The target was the beta subunit of DNA polymerase III from Desulfitobacterium: MKHEAAINEYKERLSHKLGDNLIVAKLFGSVARGTDTPESDIDILVLLEDVDERTRDEIVEATVDVNVEHDVVICPVVMTATEYKFPLFQETSFYQAIEREGIVL

The starting design was a minibinder of 77 residues: SIEEKVERLIKLFKELGRAAKEYVKNKDEATKKKIYKLMKEMTKIVSSGLPNDEVFADLLKEYRKFFREVLKVLIKQ

Computed backbone of the complex, before any changes:
Amino acid sequence: MKHEAAINEYKERLSHKLGDNLIVAKLFGSVARGTDTPESDIDILVLLEDVDERTRDEIVEATVDVNVEHDVVICPVVMTATEYKFPLFQETSFYQAIEREGIVL
Amino acid sequence: SIEEKVERLIKLFKELGRAAKEYVKNKDEATKKKIYKLMKEMTKIVSSGLPNDEVFADLLKEYRKFFREVLKVLIKQ
Repeated sequence: MKHEAAINEYKERLSHKLGDNLIVAKLFGSVARGTDTPESDIDILVLLEDVDERTRDEIVEATVDVNVEHDVVICPVVMTATEYKFPLFQETSFYQAIEREGIVL
Repeated sequence: SIEEKVERLIKLFKELGRAAKEYVKNKDEATKKKIYKLMKEMTKIVSSGLPNDEVFADLLKEYRKFFREVLKVLIKQ
């Protein structure tokens, strides 16, 4: 599947660039549910300890590079652990979907 | 703010559209680099928004559609 190669490359680039700052990357959405088509976007939660301008730029660079190299559309959602654990966020349907169907990369 | 992100994305859509048209016409490296820079700026804004935000949702749909079209320009041939 075209998505598998792109996802593996993205995971490797994020791990290399971010090191210990990367808590977890989780696939979600149609690809995680197995309902995807070749035209589906690849939705990935990128959970970090801390986010600064350099970290965000590195994620953006990796995203665009993989998207171009593999002809896919990876759509990252970047959050800190603090944001992800915030009680009001954990009540959202977005959080619940990640916890229900998210796949650790 | 979300309003500032939307306004900036709309400006970037226009700039990217112009750069993509120029690249189809001339295929020069400076224009290609400009397209990459614009794509990176748009990705930065989009990655900071939650997918289920109603104000942002319609713009995200247009962003993903347009981004895919730009990829075809960069990769095709």

The site on the target combined a helix bearing Val60, Val64 and Val68 with a neighbouring strand running through Cys75, Pro76 and Val78. Around this largely nonpolar surface lay the acidic Glu39, Asp41, Asp43, Asp57 and Asp71.

The binder's second helix set Tyr36, Met39, Lys40, Thr43 and Lys44 against the target helix, and Ser47 against the strand. A loop carried Leu50 and Pro51 to target Phe89 and Phe94, and the third helix supplied Arg64, Arg68, Leu71 and Ile75. All structures and binding outcomes described here were computed predictions, not laboratory measurements. Each candidate was made from, and compared with, the current lead, initially the starting design.

## Candidate 1

With S47W, R68D and I75Y, the design ranked far worse. It could not be placed reliably on the target, so any explanation was an inference from the old contacts. Binder Arg68 had formed a salt bridge with target Asp41, which aspartate would be expected to repel. Tryptophan may also have been too large for the place of Ser47 against the target strand.

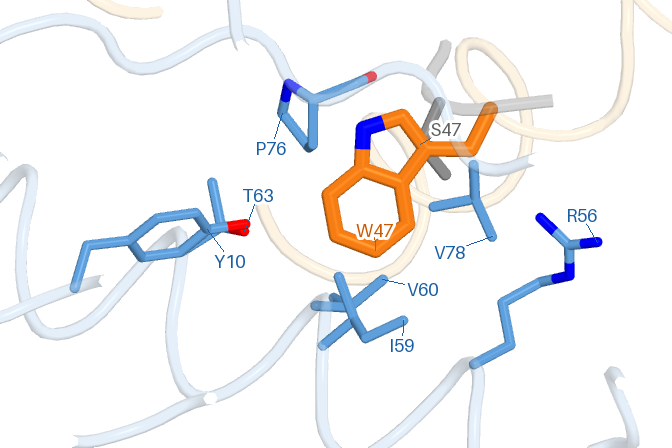
S47W is overlaid on the earlier pose near target Val60, Pro76 and Val78, with the old side chain gray, the new one orange and target residues blue. Dashes in these pictures mark polar contacts in a single prediction; some don't hold up in repeat predictions, and the text doesn't count them.

## Candidate 2

K44R, L71V and I75R gave a better predicted binder, which became the current lead. Binder Arg44 kept the salt bridge to target Asp57 and added one to Glu53, despite lying near the target's positive Arg56. Binder Arg75 rested against target Asp71, as isoleucine had, but also hydrogen-bonded to the backbone of Val68 and Glu69. The smaller Val71 still touched target Val68, now joined by binder Leu74. The added polar contacts plausibly helped, although no change was tested alone.

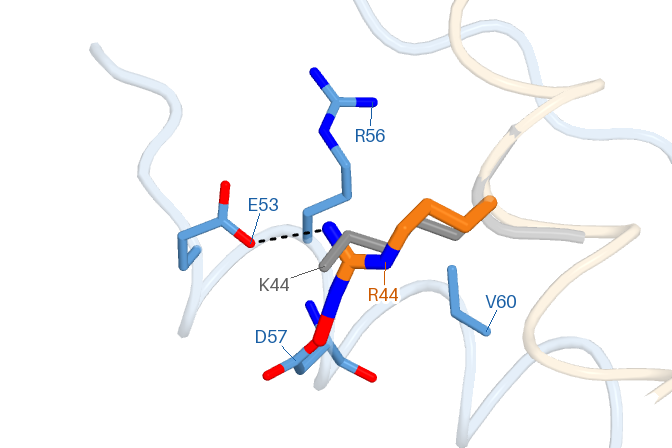
K44R is shown with target Glu53, Arg56, Asp57 and Val60.

## Candidate 3

The combination of R44H, G49A and R64M ranked far worse and yielded no dependable complex. Binder Arg44 had paired with target Glu53 and Asp57, and Arg64 with target Asp41 and Asp43. Methionine and a mostly neutral histidine were unlikely to replace those salt bridges. Any effect of losing the flexible loop glycine could not be separated out.

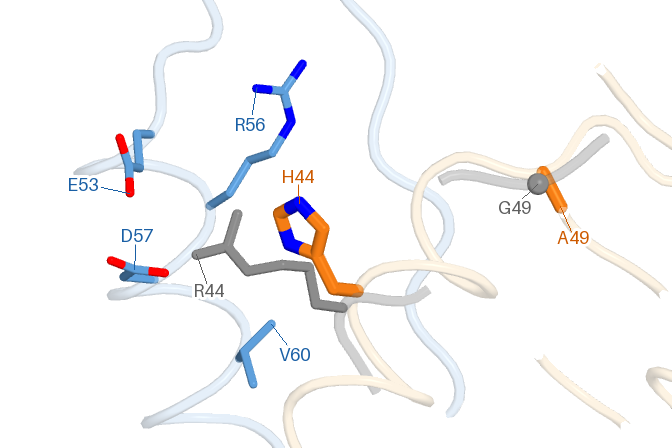
R44H and G49A are shown with target Glu53, Arg56 and Asp57.

## Candidate 4

M39E, V46A and S48A made a much poorer predicted binder, whose position on the target was uncertain. Binder Val46 and Ser48 had only grazed the target, whereas Met39 had lain against target Val64. Placing a charged glutamate on that nonpolar surface was one likely cost.

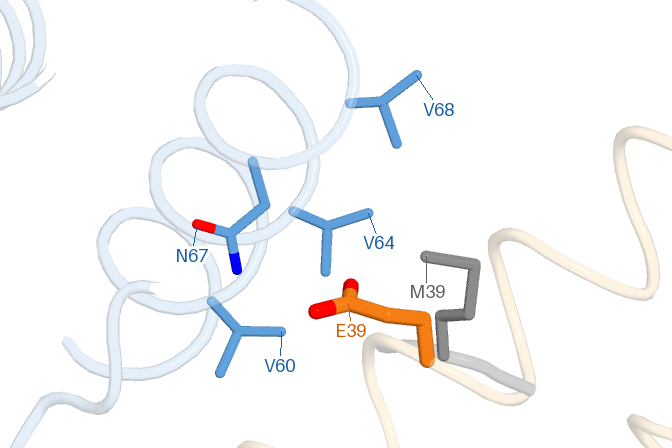
M39E is overlaid on the earlier pose near target Val64, Asn67 and Val68.

## Candidate 5

The candidate carrying S48D, G49N and R75K ranked worse. Binder Asp48 gained a salt bridge to target Arg56, while Asn49 lost the glycine's faint contact with target Val77. Lys75 kept the backbone hydrogen bonds but no longer lay against target Val68 and Asp71, although binder Val71 now reached the latter. Arginine's broad guanidinium group may have offered packing that lysine could not, and the new salt bridge did not rescue the combination.

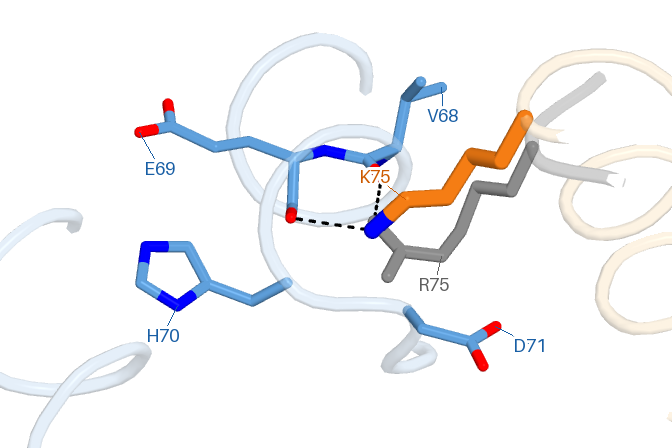
R75K is shown beside target Val68, Glu69, His70 and Asp71.

## Candidate 6

Y36V alone ranked far worse. The binder's tyrosine had covered target Val64 and Val68, but valine scarcely reached Val64. Binder Val71, Leu74 and Arg75 also lost their packing against target Val68, with Val71 meeting target Asp71 instead. The large ring therefore seemed to help seat both binder helices around this patch.

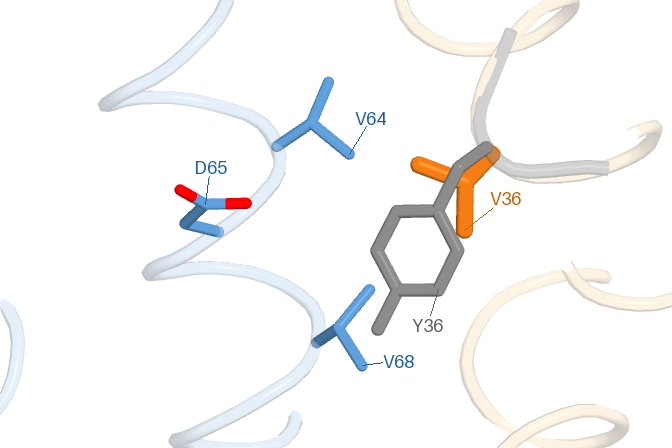
Y36V is shown with target Val64, Asp65 and Val68.

## Candidate 7

S47R, R64H and R75L together produced a far poorer predicted binder. No reliable arrangement emerged, and each change offered a possible cause. Arginine could have crowded the target strand, histidine probably weakened the pairing with target Asp41 and Asp43, and a leucine side chain could not hydrogen-bond to the target backbone at Val68 and Glu69.

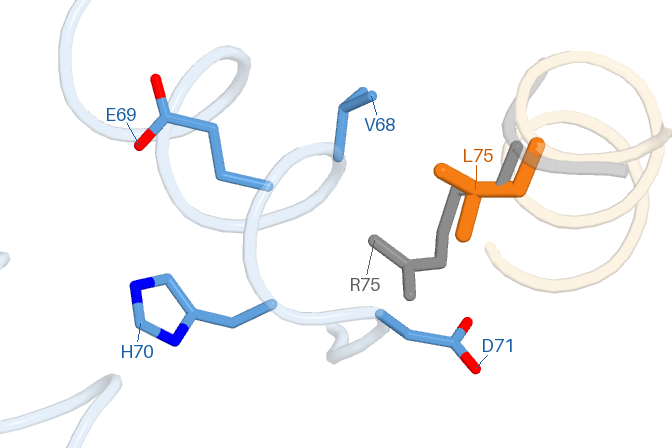
R75L is overlaid on the earlier pose beside target Val68, Glu69 and Asp71.

## Candidate 8

The single change Y36M ranked worse. Methionine preserved the contacts with target Val64 and Val68, yet binder Leu74 and Arg75 again ceased to pack against Val68. The loss was smaller than with valine, suggesting that a long nonpolar side chain replaced part of what tyrosine provided.

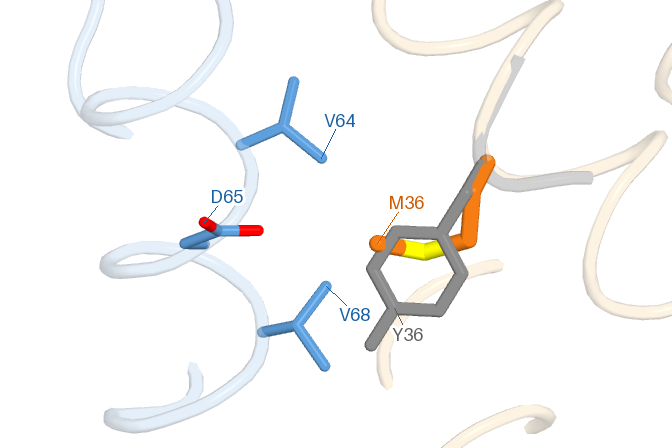
Y36M is shown with target Val64, Asp65 and Val68.

## Candidate 9

Combining K40R, S47A and N52M gave a poorer predicted binder. Binder Arg40 stayed on target Val60 and Val64 but lost Glu61, while Met52 reached target Phe94. Ala47 retained both the contact with target Pro76 and the backbone hydrogen bond to Val78. Farther away, binder Leu74 and Arg75 lost their packing against target Val68, and Val71 gained target Asp71. These shifts did not reveal which change was responsible.

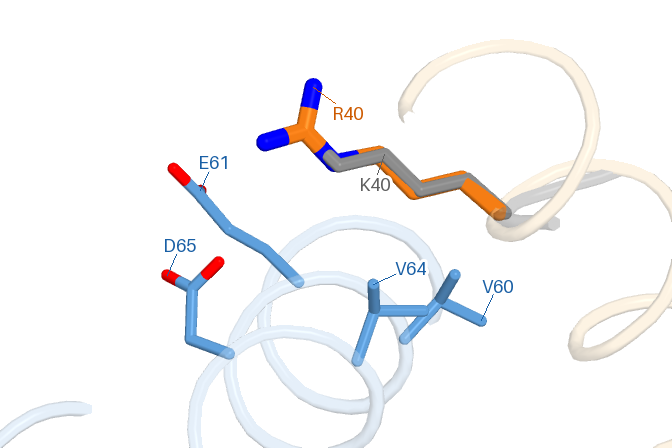
K40R is shown with target Val60, Glu61, Val64 and Asp65.

## Candidate 10

With R44Q, R68Q and R75W, the design ranked far worse and had no well-defined placement. All three changes removed positive charge from a binder facing an acidic site. Probable costs included the salt bridges of Arg44, the hydrogen bonds from Arg68 to the target backbone at Glu39 and Ser40, and the similar bonds made by Arg75.

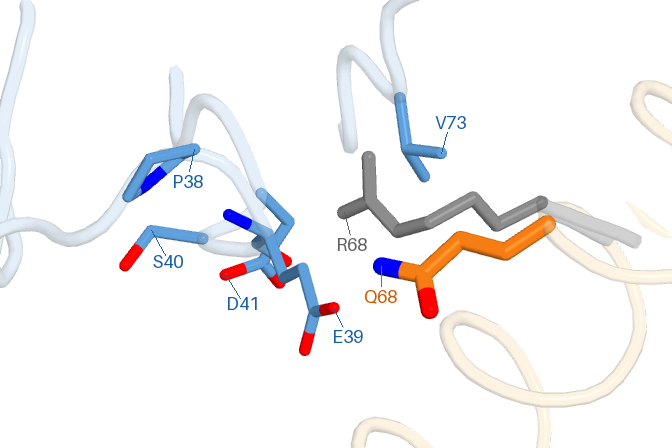
R68Q is overlaid on the earlier pose near target Glu39, Ser40, Asp41 and Val73.

## Candidate 11

M39W, K40Y and N52V resulted in a much poorer predicted binder, with no trustworthy contacts to inspect. Binder Met39 and Lys40 had both fitted flexible chains against target Val64, and two rigid rings may have crowded that helix. Asn52 had only brushed target Thr92.

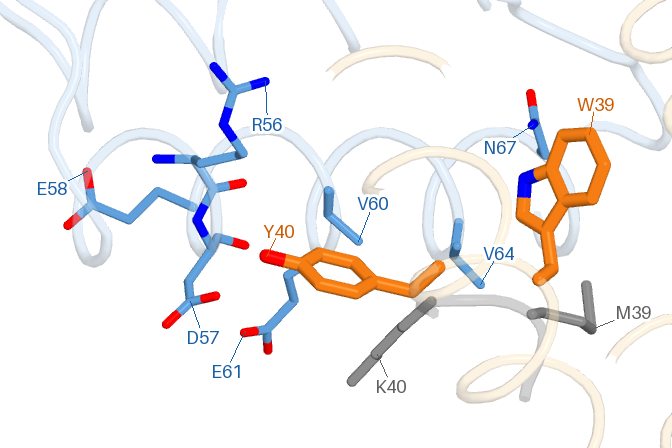
K40Y and M39W are overlaid on the earlier pose near target Val60, Glu61, Val64 and Asn67.

## Candidate 12

On its own, K40F ranked far worse, leaving the complex unresolved. The binder's lysine had lain along target Val60, Glu61 and Val64. Its flexible stem and positive tip probably suited that mixed nonpolar and acidic surface better than a neutral ring did. This also made K40Y a plausible contributor to the preceding result.

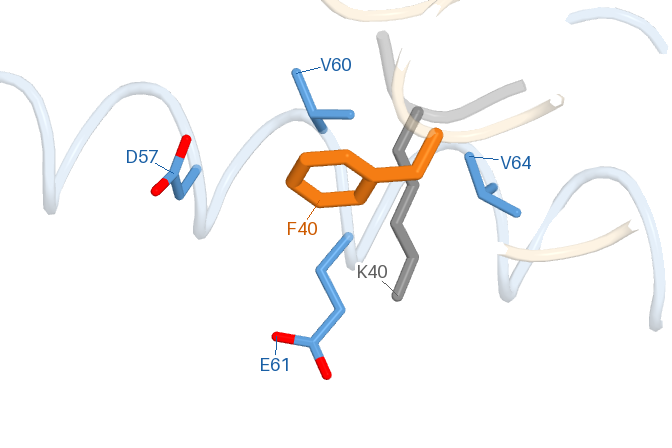
K40F is shown with target Asp57, Val60, Glu61 and Val64.

## Candidate 13

Y36F, R44L and R75W made the design a far poorer predicted binder, without a convincing bound structure. Leucine could not form the salt bridges of binder Arg44, and tryptophan was unlikely to reproduce the hydrogen bonding of Arg75. Whether the hydroxyl of Tyr36 mattered therefore remained open.

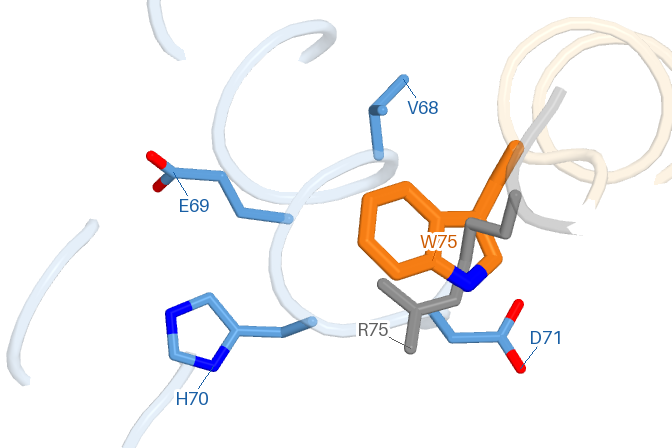
R75W is shown beside target Val68, Glu69, His70 and Asp71.

## Candidate 14

The changes R44I, R64Q and V71F ranked far worse as a set, and the binder's placement was again uncertain. As in candidate 3, both Arg44 and Arg64 were removed, so lost salt bridges offered a shared explanation. Phenylalanine might also have been too bulky beside target Val68.

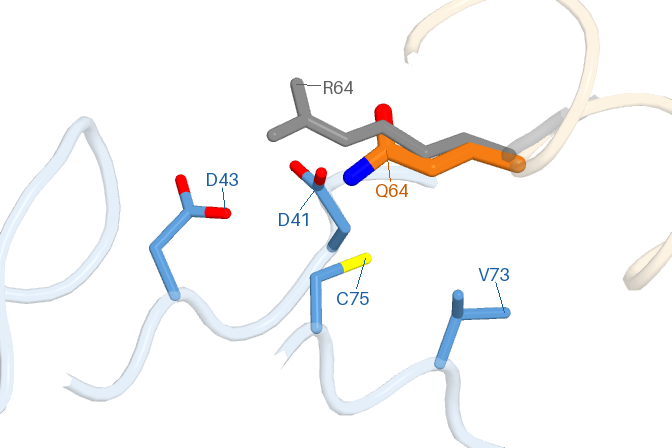
R64Q is overlaid on the earlier pose near target Asp41, Asp43 and Cys75.

## Candidate 15

K40R, M42S and N52M ranked better, and all three were carried into the current lead. Binder Arg40 touched target Val60, Glu61 and Val64, just as lysine had, while neither Ser42 nor Met52 made a lasting target contact. The contacts thus did not explain the gain. Candidate 9 had shared K40R and N52M, so the difference pointed to a cost of S47A, a benefit of M42S, or both.

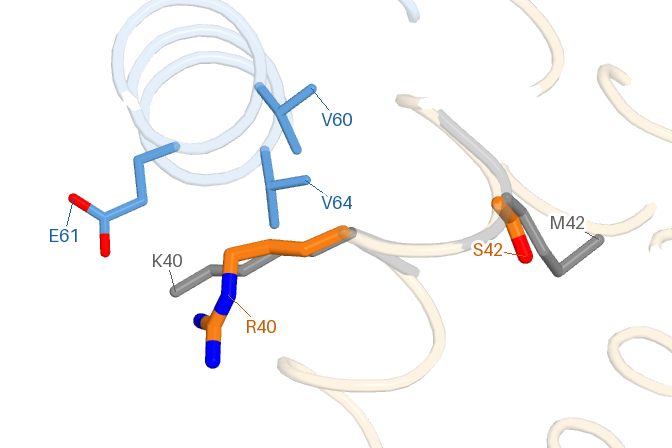
K40R and M42S are shown with target Val60, Glu61 and Val64.

## Candidate 16

K72R left the ranking essentially unchanged and was not kept. Binder Lys72 already formed a salt bridge with target Asp71, and arginine added another to Glu39. The extra pairing may have gained little over the interactions those charges could make with water.

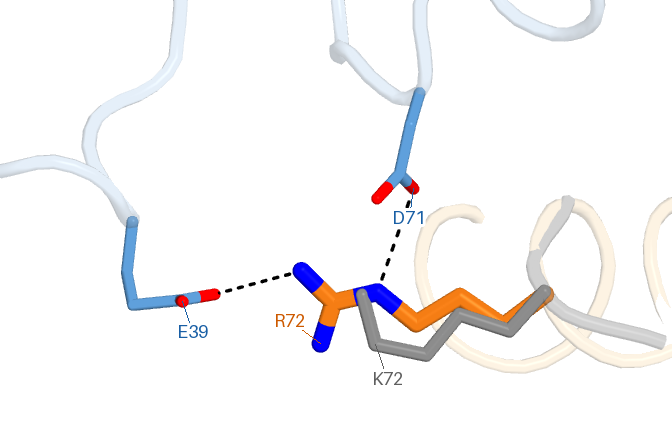
K72R is shown with target Glu39 and Asp71.

## Candidate 17

F67M yielded a better predicted binder and became the current lead. The binder's phenylalanine had rested on the polar Asn67 of the target, whereas methionine met the nonpolar Val73. Binder Leu50, Pro51 and Tyr63 also gained contacts with target Met79, Phe94 and Cys75, respectively. The more flexible side chain may have let the binder settle against the target strand.

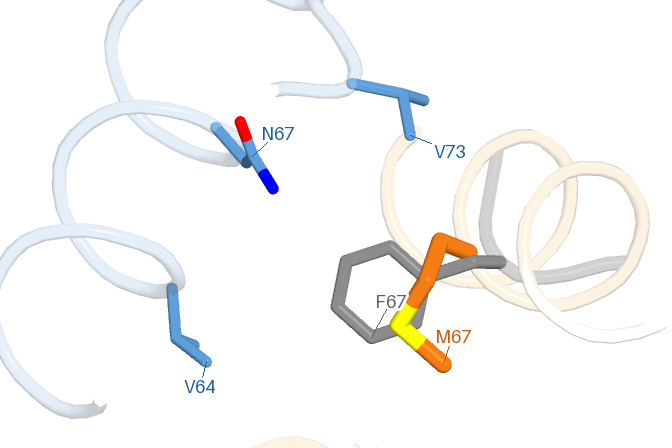
F67M is shown with target Val64, Asn67 and Val73.

## The final design

Candidate 17 was the best design overall and ranked far better than the start: SIEEKVERLIKLFKELGRAAKEYVKNKDEATKKKIYKLMRESTRIVSSGLPMDEVFADLLKEYRKFMREVVKVLRKQ

It carried K40R, M42S, K44R, N52M, F67M, L71V and I75R. Its interface was predicted with confidence, and binder Met52 now lay against target Phe89 and Phe94.

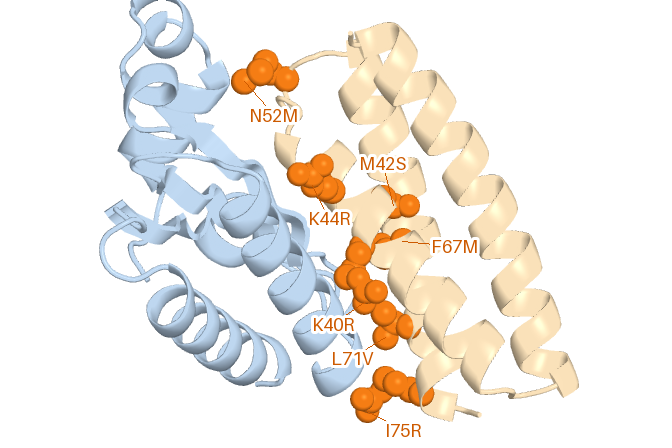
The final complex is shown with the target pale blue, the binder pale orange and side chains that differ from the start as orange spheres.

## What the target wanted

The predictions favored nonpolar cover for the valines of the target helix, supplied by binder Tyr36, Met39 and Thr43, with Val71 and Leu74 gathered around target Val68. Single changes supported tyrosine over methionine or valine at binder position 36, and methionine over phenylalanine at 67. Position 40 suited a long, flexible, positive side chain. The small Ser47 sat where the binder and target backbones hydrogen-bonded, followed by a loop offering nonpolar Leu50, Pro51 and Met52.

Around that centre, the predictions favored arginines: at binder positions 44 and 64 for salbridging to target acids, and at 68 and 75 for hydrogen bonds to the target backbone. This evidence came from combined changes, as did the warnings against bulk at 47 and an acid at 39. The clearest things to avoid were a shorter side chain at 36, an aromatic ring at 40, and removing several of the arginines that faced the target's acidic rim.